# Side-chain changes in a minibinder against a DUF6924 domain

The target was a DUF6924 domain-containing protein from Gordonia lacunae: MTLYVPPSPSGAVVIRTDFSTVEDTWRNILLATSEPIYLDGAEGPLSIEALFINSTTYEGATPADIANAESEDLPRVAALADSETFSGRKPVTFAAVDMASKSGRTFRFRVEELWLVVTNLTEGNLTFGELFDQAVDGVLSSHPLSPKYTL

The starting design was a 64-residue minibinder with two helices: MKLSEKELLELYENAMEAQRAVFREQWKKGGGAERRELMYRMAAAVMKLKRKYERMLREIRKNQ

Co-folded model of the target and the binder:
């Protein structure tokens, strides 16, 4: 069965695919991705927008399933909150989906760096393949100035 | 003299393209550590420019 993914106004979606954990865990992930972004020389904090999808329709969906989904207007950027996301292991990461080539390949990135990934892909700065090639052991290296979740 | 919305959009689009071209050349030359830094700088620069554009657009629309 081919999945359907709704259009995202920003061109970015984050899709929950694991429902073995309680809703509080998902809520904490949303809070982490909503942290304000403070950039040197910018006037005040910045944020990105993504459509967050919390539906059991996508339980167990793979990157390939999402890359090949149907839509009126496919998001340029898709990421999965999957079983690894909810595993309790640190750092907490999303799986990036190759929406461009639809290859089913993926790399992981820290949830607090969603803004980095979304911005570079949606604005045409970098391709999915270029980010994929930067991953080390499947994980995109964090930037020292990225937001931190400790308060 | 005041900028029109069309003129502002053209300036914004040209600035974005020029910025991207500079970063792309740096990307080709860089290794892993330089590219990690560029990923941050490229995203940050886009967000700053977009915020500036949006602020200027709001000011133009206020005066119409």
């Amino acid at each position: 069965m081919t999945l359907y993914v709704p259009p995202s106004p920003s061109g970015a979606v984050v899709i929950r695919t694991d429902f073995s954990t309680v809703e509080d865990t998902w809520r904490n992930i949303l809070l982490a991705t909503s942290e304000p972004i403070y950039l040197d020389g910018a006037e005040g904090p910045l944020s990105i927008e993504a459509l967050f999808i919390n539906s059991t329709t996508y339980e167990g969906a793979t990157p390939a399933d999402i890359a090949n989904a149907e839509s009126e207007d496919l998001p340029r950027v898709a990421a999965l909150a999957d079983s690894e996301t909810f595993s309790g292991r640190k750092p907490v990461t999303f799986a990036a989906v190759d929406m461009a080539s639809k290859s089913g390949r993926t790399f992981r990135f820290r949830v607090e760096e969603l803004w980095l990934v979304v911005t570079n892909l949606t604005e045409g700065n970098l391709t999915f393949g270029e980010l994929f090639d930067q991953a080390v052991d499947g994980v995109l290296s964090s930037h020292p100035l990225s937001p931190k979740y400790t308060l | 003299m005041k900028l029109s919305e069309k003129e502002l959009l053209e300036l914004y689009e040209n600035a974005m393209e020029a910025q991207r071209a500079v970063f792309r050349e740096q990307w080709k030359k860089g290794g892993g550590a330089e590219r990690r830094e560029l990923m941050y700088r490229m995203a940050a620069a886009v967000m700053k420019l977009k915020r500036k554009y949006e602020r200027m657009l709001r000011e133009i629309r206020k005066n119409q």

The site centred on a helical stretch of the target bearing W115, L116, T119, N120 and E123. To one side lay the target's loop from I37 to I48, and to the other its N125, L126, E130, L131, Q134 and the loop around H143. Binder helix 2 ran across this surface, while helix 1 met the stretch from E123 to Q134. All structures and binding outcomes here were predicted, and none was measured. Each design was built from, and compared with, the working design, meaning the most favorable one up to that point.

## Helix 2 and the surface beneath it

With A43N, predicted affinity was severely compromised. The binder's alanine had rested against target W115, L116 and T119. Asparagine kept these neighbours and added hydrogen bonds to N120 and the backbone of W115 and L116, but binder E37 lost its bond to target H143. The new bonds probably could not repay the cost of fitting a larger side chain into this space.

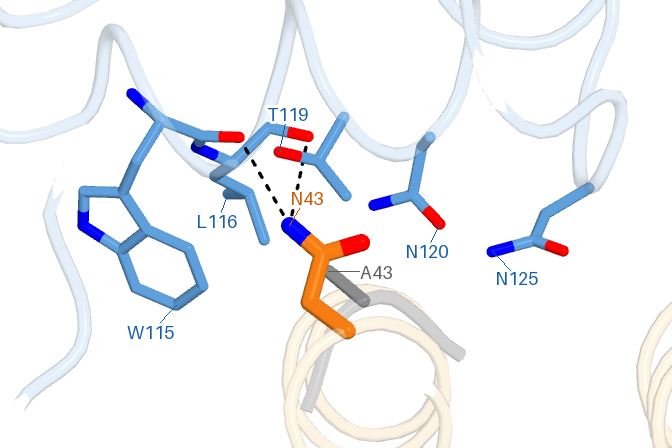
A43N beside target W115, L116, T119 and N120, with the old side chain in gray, the new one in orange and target residues in blue. The close-ups each come from a single predicted structure, whose polar contacts are dashed; the description keeps to bonds found in a majority of the models.

For R35K/R36L/R51K, the computed strength of binding stayed about the same. Binder K35 still touched target Q134, and L36 extended its contact from target S141 to S142 and H143. Binder R51 had hydrogen-bonded to the backbone of target E43, G44 and P45, whereas lysine kept only the bond to P45. The starting design remained the working design.

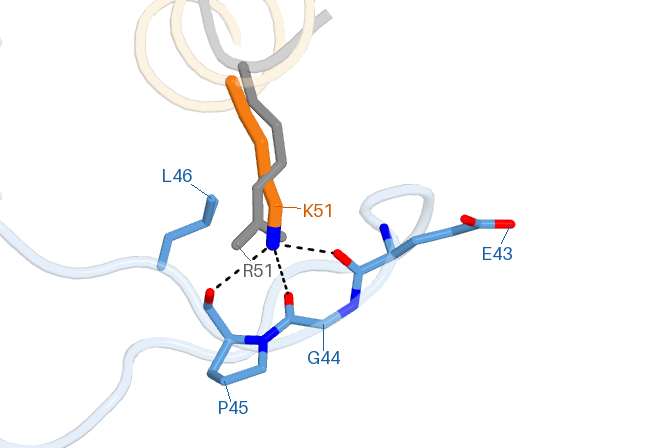
R51K with target E43, G44, P45 and L46.

With V46S, the binder was predicted to grip the target better. Valine had lain against target T119 and E123; serine stayed beside E123 and donated or accepted a hydrogen bond at target N125. The backbone of binder A43 also gained a bond to target N120, and binder M47 reached T119. A small hydroxyl side chain appeared to suit this polar patch and may have let the helix settle closer. This became the working design.

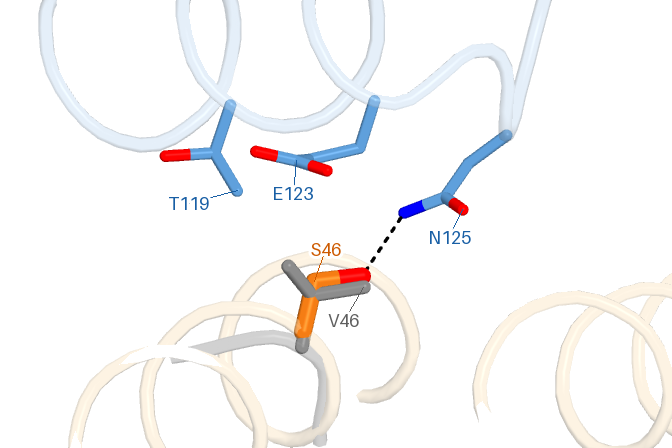
V46S with target T119, E123 and N125.

L3I/E37D/A44S gave a modelled affinity similar to that of the working design. Binder position 3 lay away from the target, the shorter D37 preserved the hydrogen bond to target H143, and S44 touched target L39 as alanine had. Binder R36 lost contact with target S142 and H143 without evident cost. These changes were not kept.

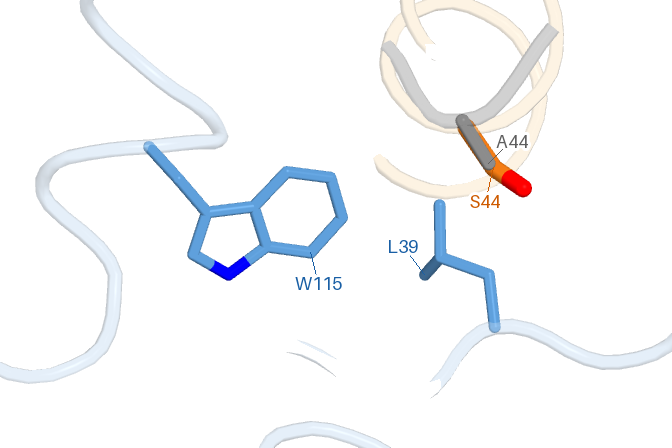
A44S with target L39 and W115.

R35K/E37D/M39I tightened the binder's predicted hold. Binder K35 and D37 kept their respective partners, target Q134 and H143. Isoleucine at binder position 39 retained the backbone bond to target N120 and the contact with L131, and exchanged L140 for Q134, while binder Y40 gained contact with target L145. R35K and E37D had each appeared in a neutral design, which pointed toward the compact, branched isoleucine, but M39I was not tested alone. All three changes joined V46S in the working design.

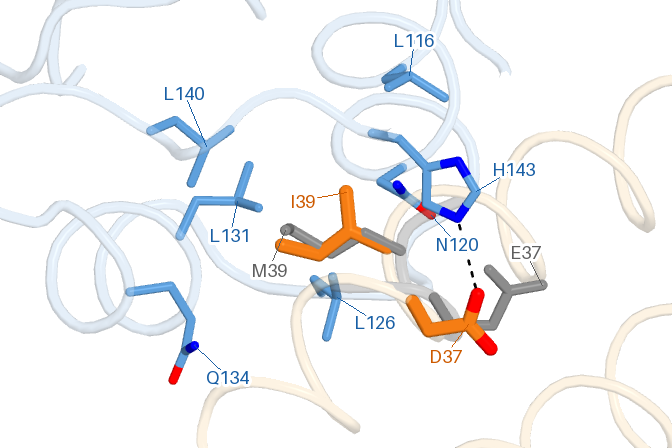
M39I and E37D with target N120, L131, Q134, L140 and H143.

## Binder position 36 and the loop around target S141

R36F left predicted affinity essentially unaltered. The binder's arginine had touched target S141, and phenylalanine spread onto Q134, V136 and L140 as well. The broader nonpolar contact brought no clear benefit, and the change was set aside.

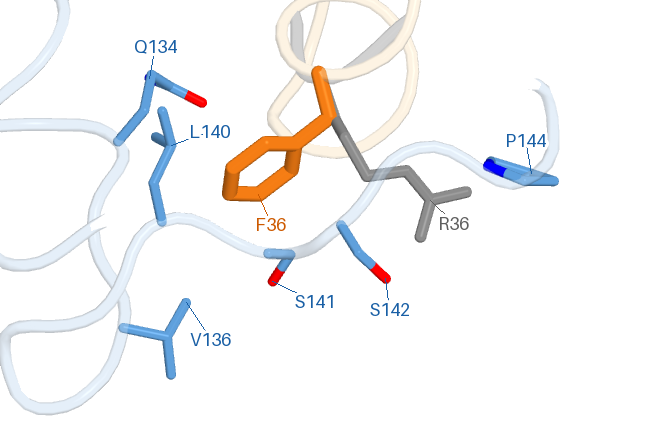
R36F with target Q134, V136, L140 and S141.

For R36W/S46D/K48I, the computed strength of binding shrank. Binder W36 lay along target S141 to P144 and bonded to the S141 backbone. Binder D46 kept the bond to target N125 but placed a negative charge against E123, and I48 lost the lysine's bond to the backbone of target D40. Backbone bonds from binder M42 and A43 to target N125 and N120 also disappeared. Charge repulsion was a plausible cause, although the three changes could not be separated.

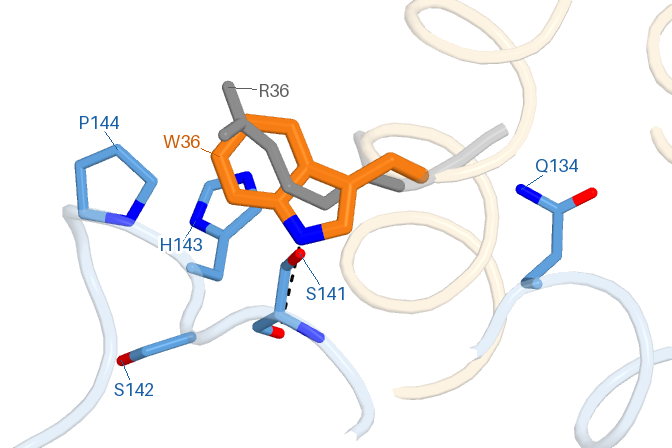
R36W with target S141, S142, H143 and P144.

## Helix 1 and the middle of helix 2

With R20N/W27L/A43Y, the binder was expected to grip far worse. No reliable bound arrangement emerged, so the new contacts could not be read. In the working design, binder R20 had bonded to the backbone of target E123, and W27 had covered target L126, E130 and Q134. Shortening both while placing a ring in the alanine's space could have disturbed both helices at once.

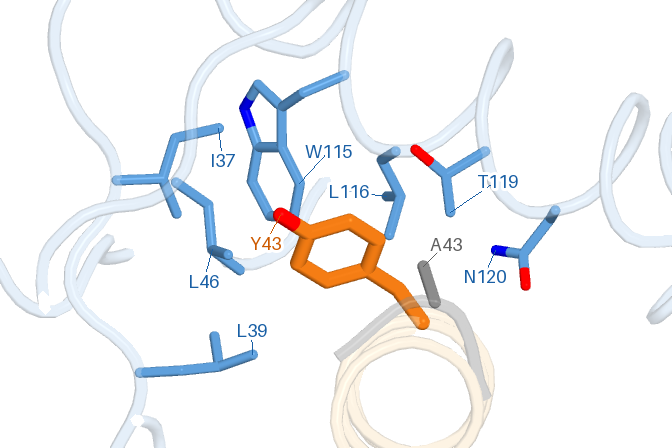
A43Y with target W115, L116, T119 and N120.

R20I/A43Q/K48Y had a much lower modelled affinity than the working design. Binder I20 and Y48 lacked the bonds their predecessors had made to the backbone of target E123 and D40, and the tyrosine only grazed target G41. Binder Q43 kept the alanine's neighbours, but binder M47 lost contact with target I37, S47 and I48. This suggested that added bulk at position 43 had displaced the next helical turn, though the lost bonds may also have contributed.

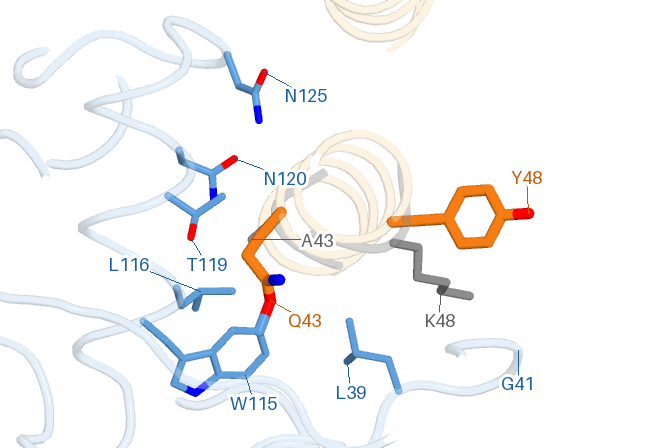
A43Q and K48Y with target L39, G41, W115, L116 and T119.

W27I loosened the predicted hold. The binder's tryptophan had spanned target L126, E130 and Q134, whereas isoleucine reached only L126. New contacts elsewhere, including binder I39 with L126, did not compensate. The breadth of the indole ring therefore seemed to matter more than hydrophobic character alone.

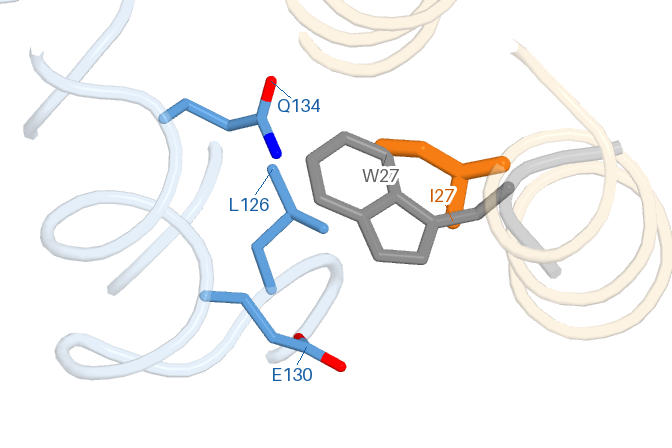
W27I with target L126, E130 and Q134.

Predicted affinity was heavily compromised in W27V/Y40N/R55N. Binder V27, like isoleucine, touched only target L126. Binder N40 stayed near target L116, H143 and L145 but lost the tyrosine's contact with W115, and N55 replaced a salt bridge to target E43 with a hydrogen bond. The drop exceeded that of W27I, consistent with a further cost from removing a second aromatic ring, but no change was isolated.

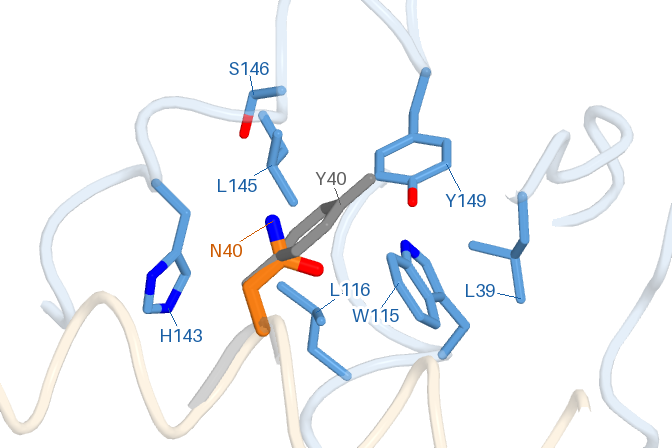
Y40N with target W115, L116, H143 and L145.

## Outer positions and the face toward target Q134 and W115

For E13L/Q26K/Q64R, the computed strength of binding held level. None of these binder positions engaged the target consistently, before or after, which probably explained why changes of charge and polarity there had so little effect. They were not carried forward.

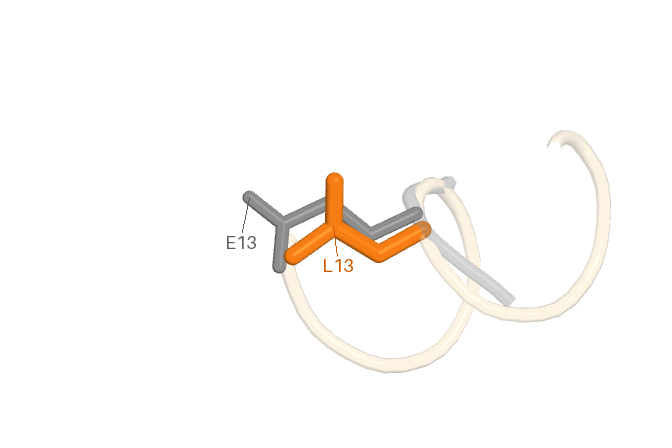
E13L, with no target residue near enough to be drawn.

With G32R, the binder was predicted to grip about as well as before. Its glycine had only brushed target Q134, while arginine bonded to the backbone of D133 and Q134 and lay against V136. The contacts did not explain the lack of gain, and glycine was retained.

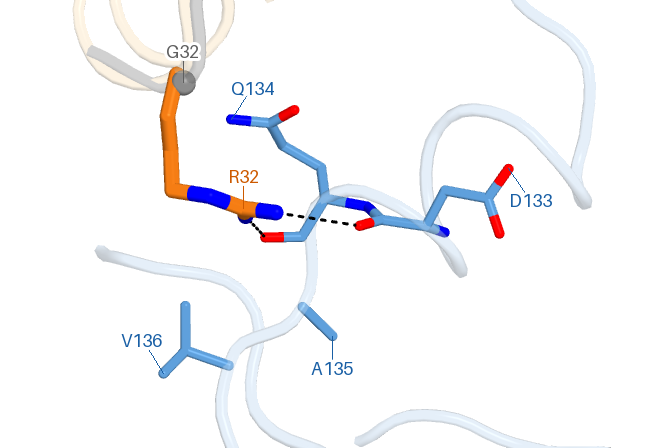
G32R with target D133, Q134 and V136.

Modelled affinity was far lower for W27Y/A43M/R51I than for the working design. Binder Y27 bonded to the backbone of target E130 but no longer reached Q134, and I51 kept target L46 while losing the arginine's bonds to the backbone of E43 and P45. Binder M43 exchanged target W115 for L39. As in the design containing A43Q, binder M47 lost target I37, S47 and I48, again suggesting crowding, though each change could have contributed.

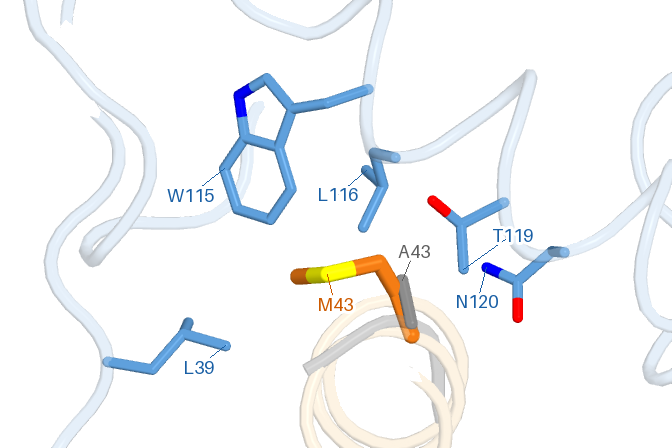
A43M with target L39, W115, L116 and T119.

K35N/Y40F/A43M made the predicted hold much looser. Binder N35 had only marginal contact with target Q134, and F40 kept target L116 and H143 but lost W115 and L145. Binder M43 retained the alanine's neighbours, yet M47 again lost target I37 and S47. Together with the other substitutions at position 43, this suggested that size was the difficulty there, whatever the polarity. The separate cost of removing the tyrosine hydroxyl remained unknown.

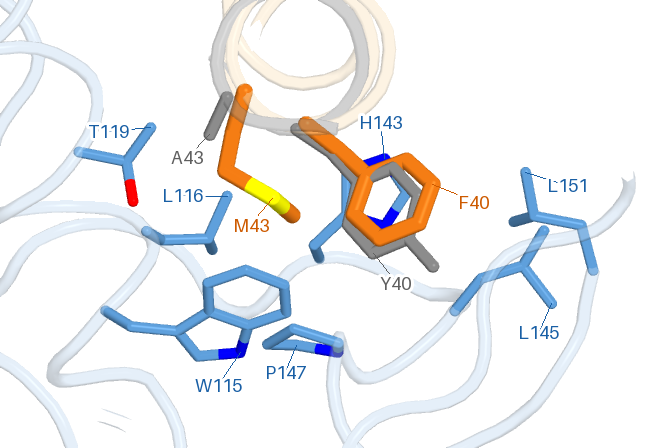
Y40F and A43M with target W115, L116, T119, H143 and L145.

## Contacts with target E43, E123 and H143

Predicted affinity was largely unaltered by L3I/F23Y/R55V. Binder positions 3 and 23 stayed clear of the target, and V55 gave up the arginine's salt bridge to target E43. That ion pair appeared dispensable, perhaps because water competes well for charges at the edge of an interface. The working design did not change.

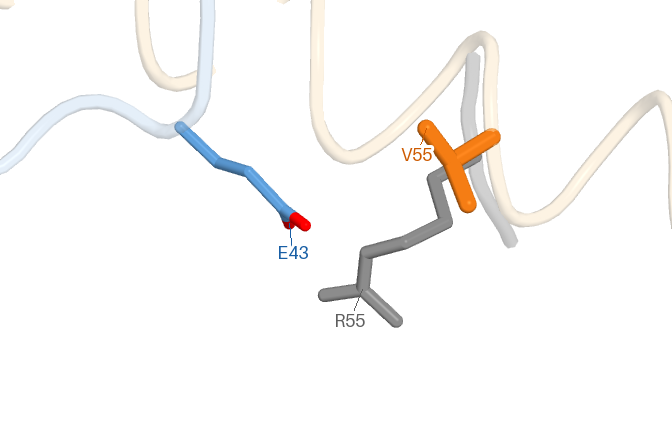
R55V with target E43.

For R20P, the computed strength of binding fell. The binder's arginine had bonded to the backbone of target E123 and leaned on N125; proline lost the bond and scarcely reached N125. Proline also lacks the amide hydrogen that a helix uses, so the decline could have reflected the lost contact, a distorted helix 1, or both.

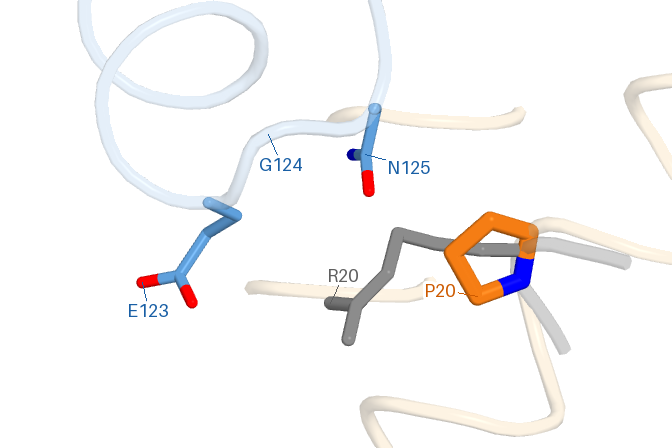
R20P with target E123, G124 and N125.

With M1V/N14D/D37E, the expected grip was about the same. Binder positions 1 and 14 lay outside the interface, and the restored glutamate at 37 hydrogen-bonded to target H143 as aspartate had. Either acid seemed to serve, which made E37D an unlikely source of the earlier gain. The working design kept D37.

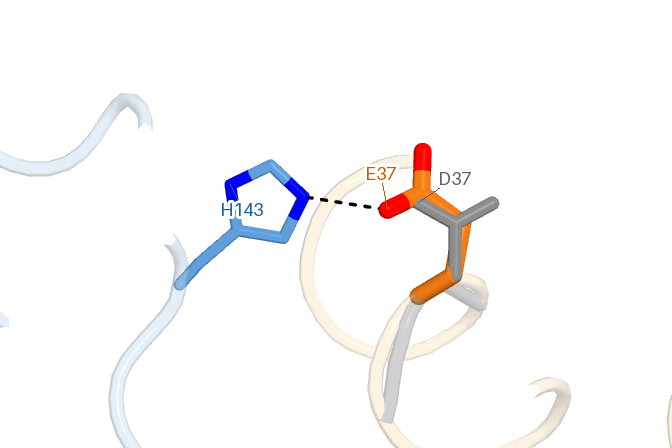
D37E with target H143.

M16A had a modelled affinity similar to that of the working design. Alanine lost the methionine's contact with target E123, while binder S46 came against that residue and binder K50 formed a salt bridge with it. The methionine contact was apparently minor or replaceable, and the change was not adopted.

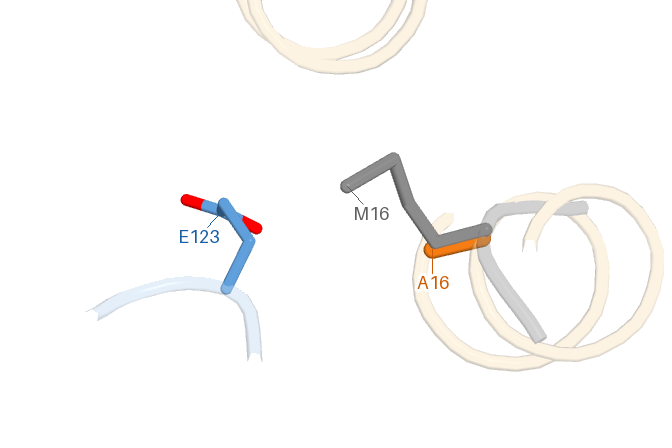
M16A with target E123.

## The resulting interface

The best design overall carried R35K/E37D/M39I/V46S, had a confidently modelled interface and was predicted to bind better than the starting design.

Its sequence was: MKLSEKELLELYENAMEAQRAVFREQWKKGGGAEKRDLIYRMAAASMKLKRKYERMLREIRKNQ

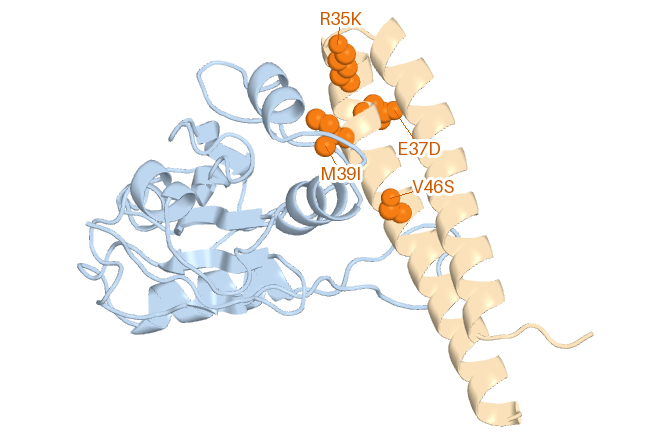
The whole final complex, with the target in pale blue, the binder in pale orange and side chains that differ from the start as orange spheres.

The predictions favored a close fit of helix 2 against target W115, L116, T119 and N120, with alanine at binder position 43. Every design with a larger residue there fared far worse, although only asparagine was tested alone. Serine was favored over valine at binder position 46, where it bonded to target N125. On either side, the favored design used binder I39 against target L131 and Q134, Y40 against W115, L116, H143 and L145, and M47 against the loop from I37 to I48. Support for I39 and Y40 came from combined changes, and M47 was never varied.

On helix 1, the predictions favored the broad ring of W27 over target L126, E130 and Q134, and R20 reaching the backbone of target E123. Either acid at binder position 37 suited target H143. Binder K48 and R51 bonded to the target's loop backbone, and designs with nonpolar or aromatic replacements there fared worse, always alongside other changes. Binder positions 16, 32, 36 and 55 tolerated substitution, and extra contacts at 32 or 36 brought no predicted gain. The changes to avoid were added bulk at binder position 43, a small aliphatic residue at 27, proline at 20 and, less certainly, an acid at 46 or loss of the tyrosine at 40.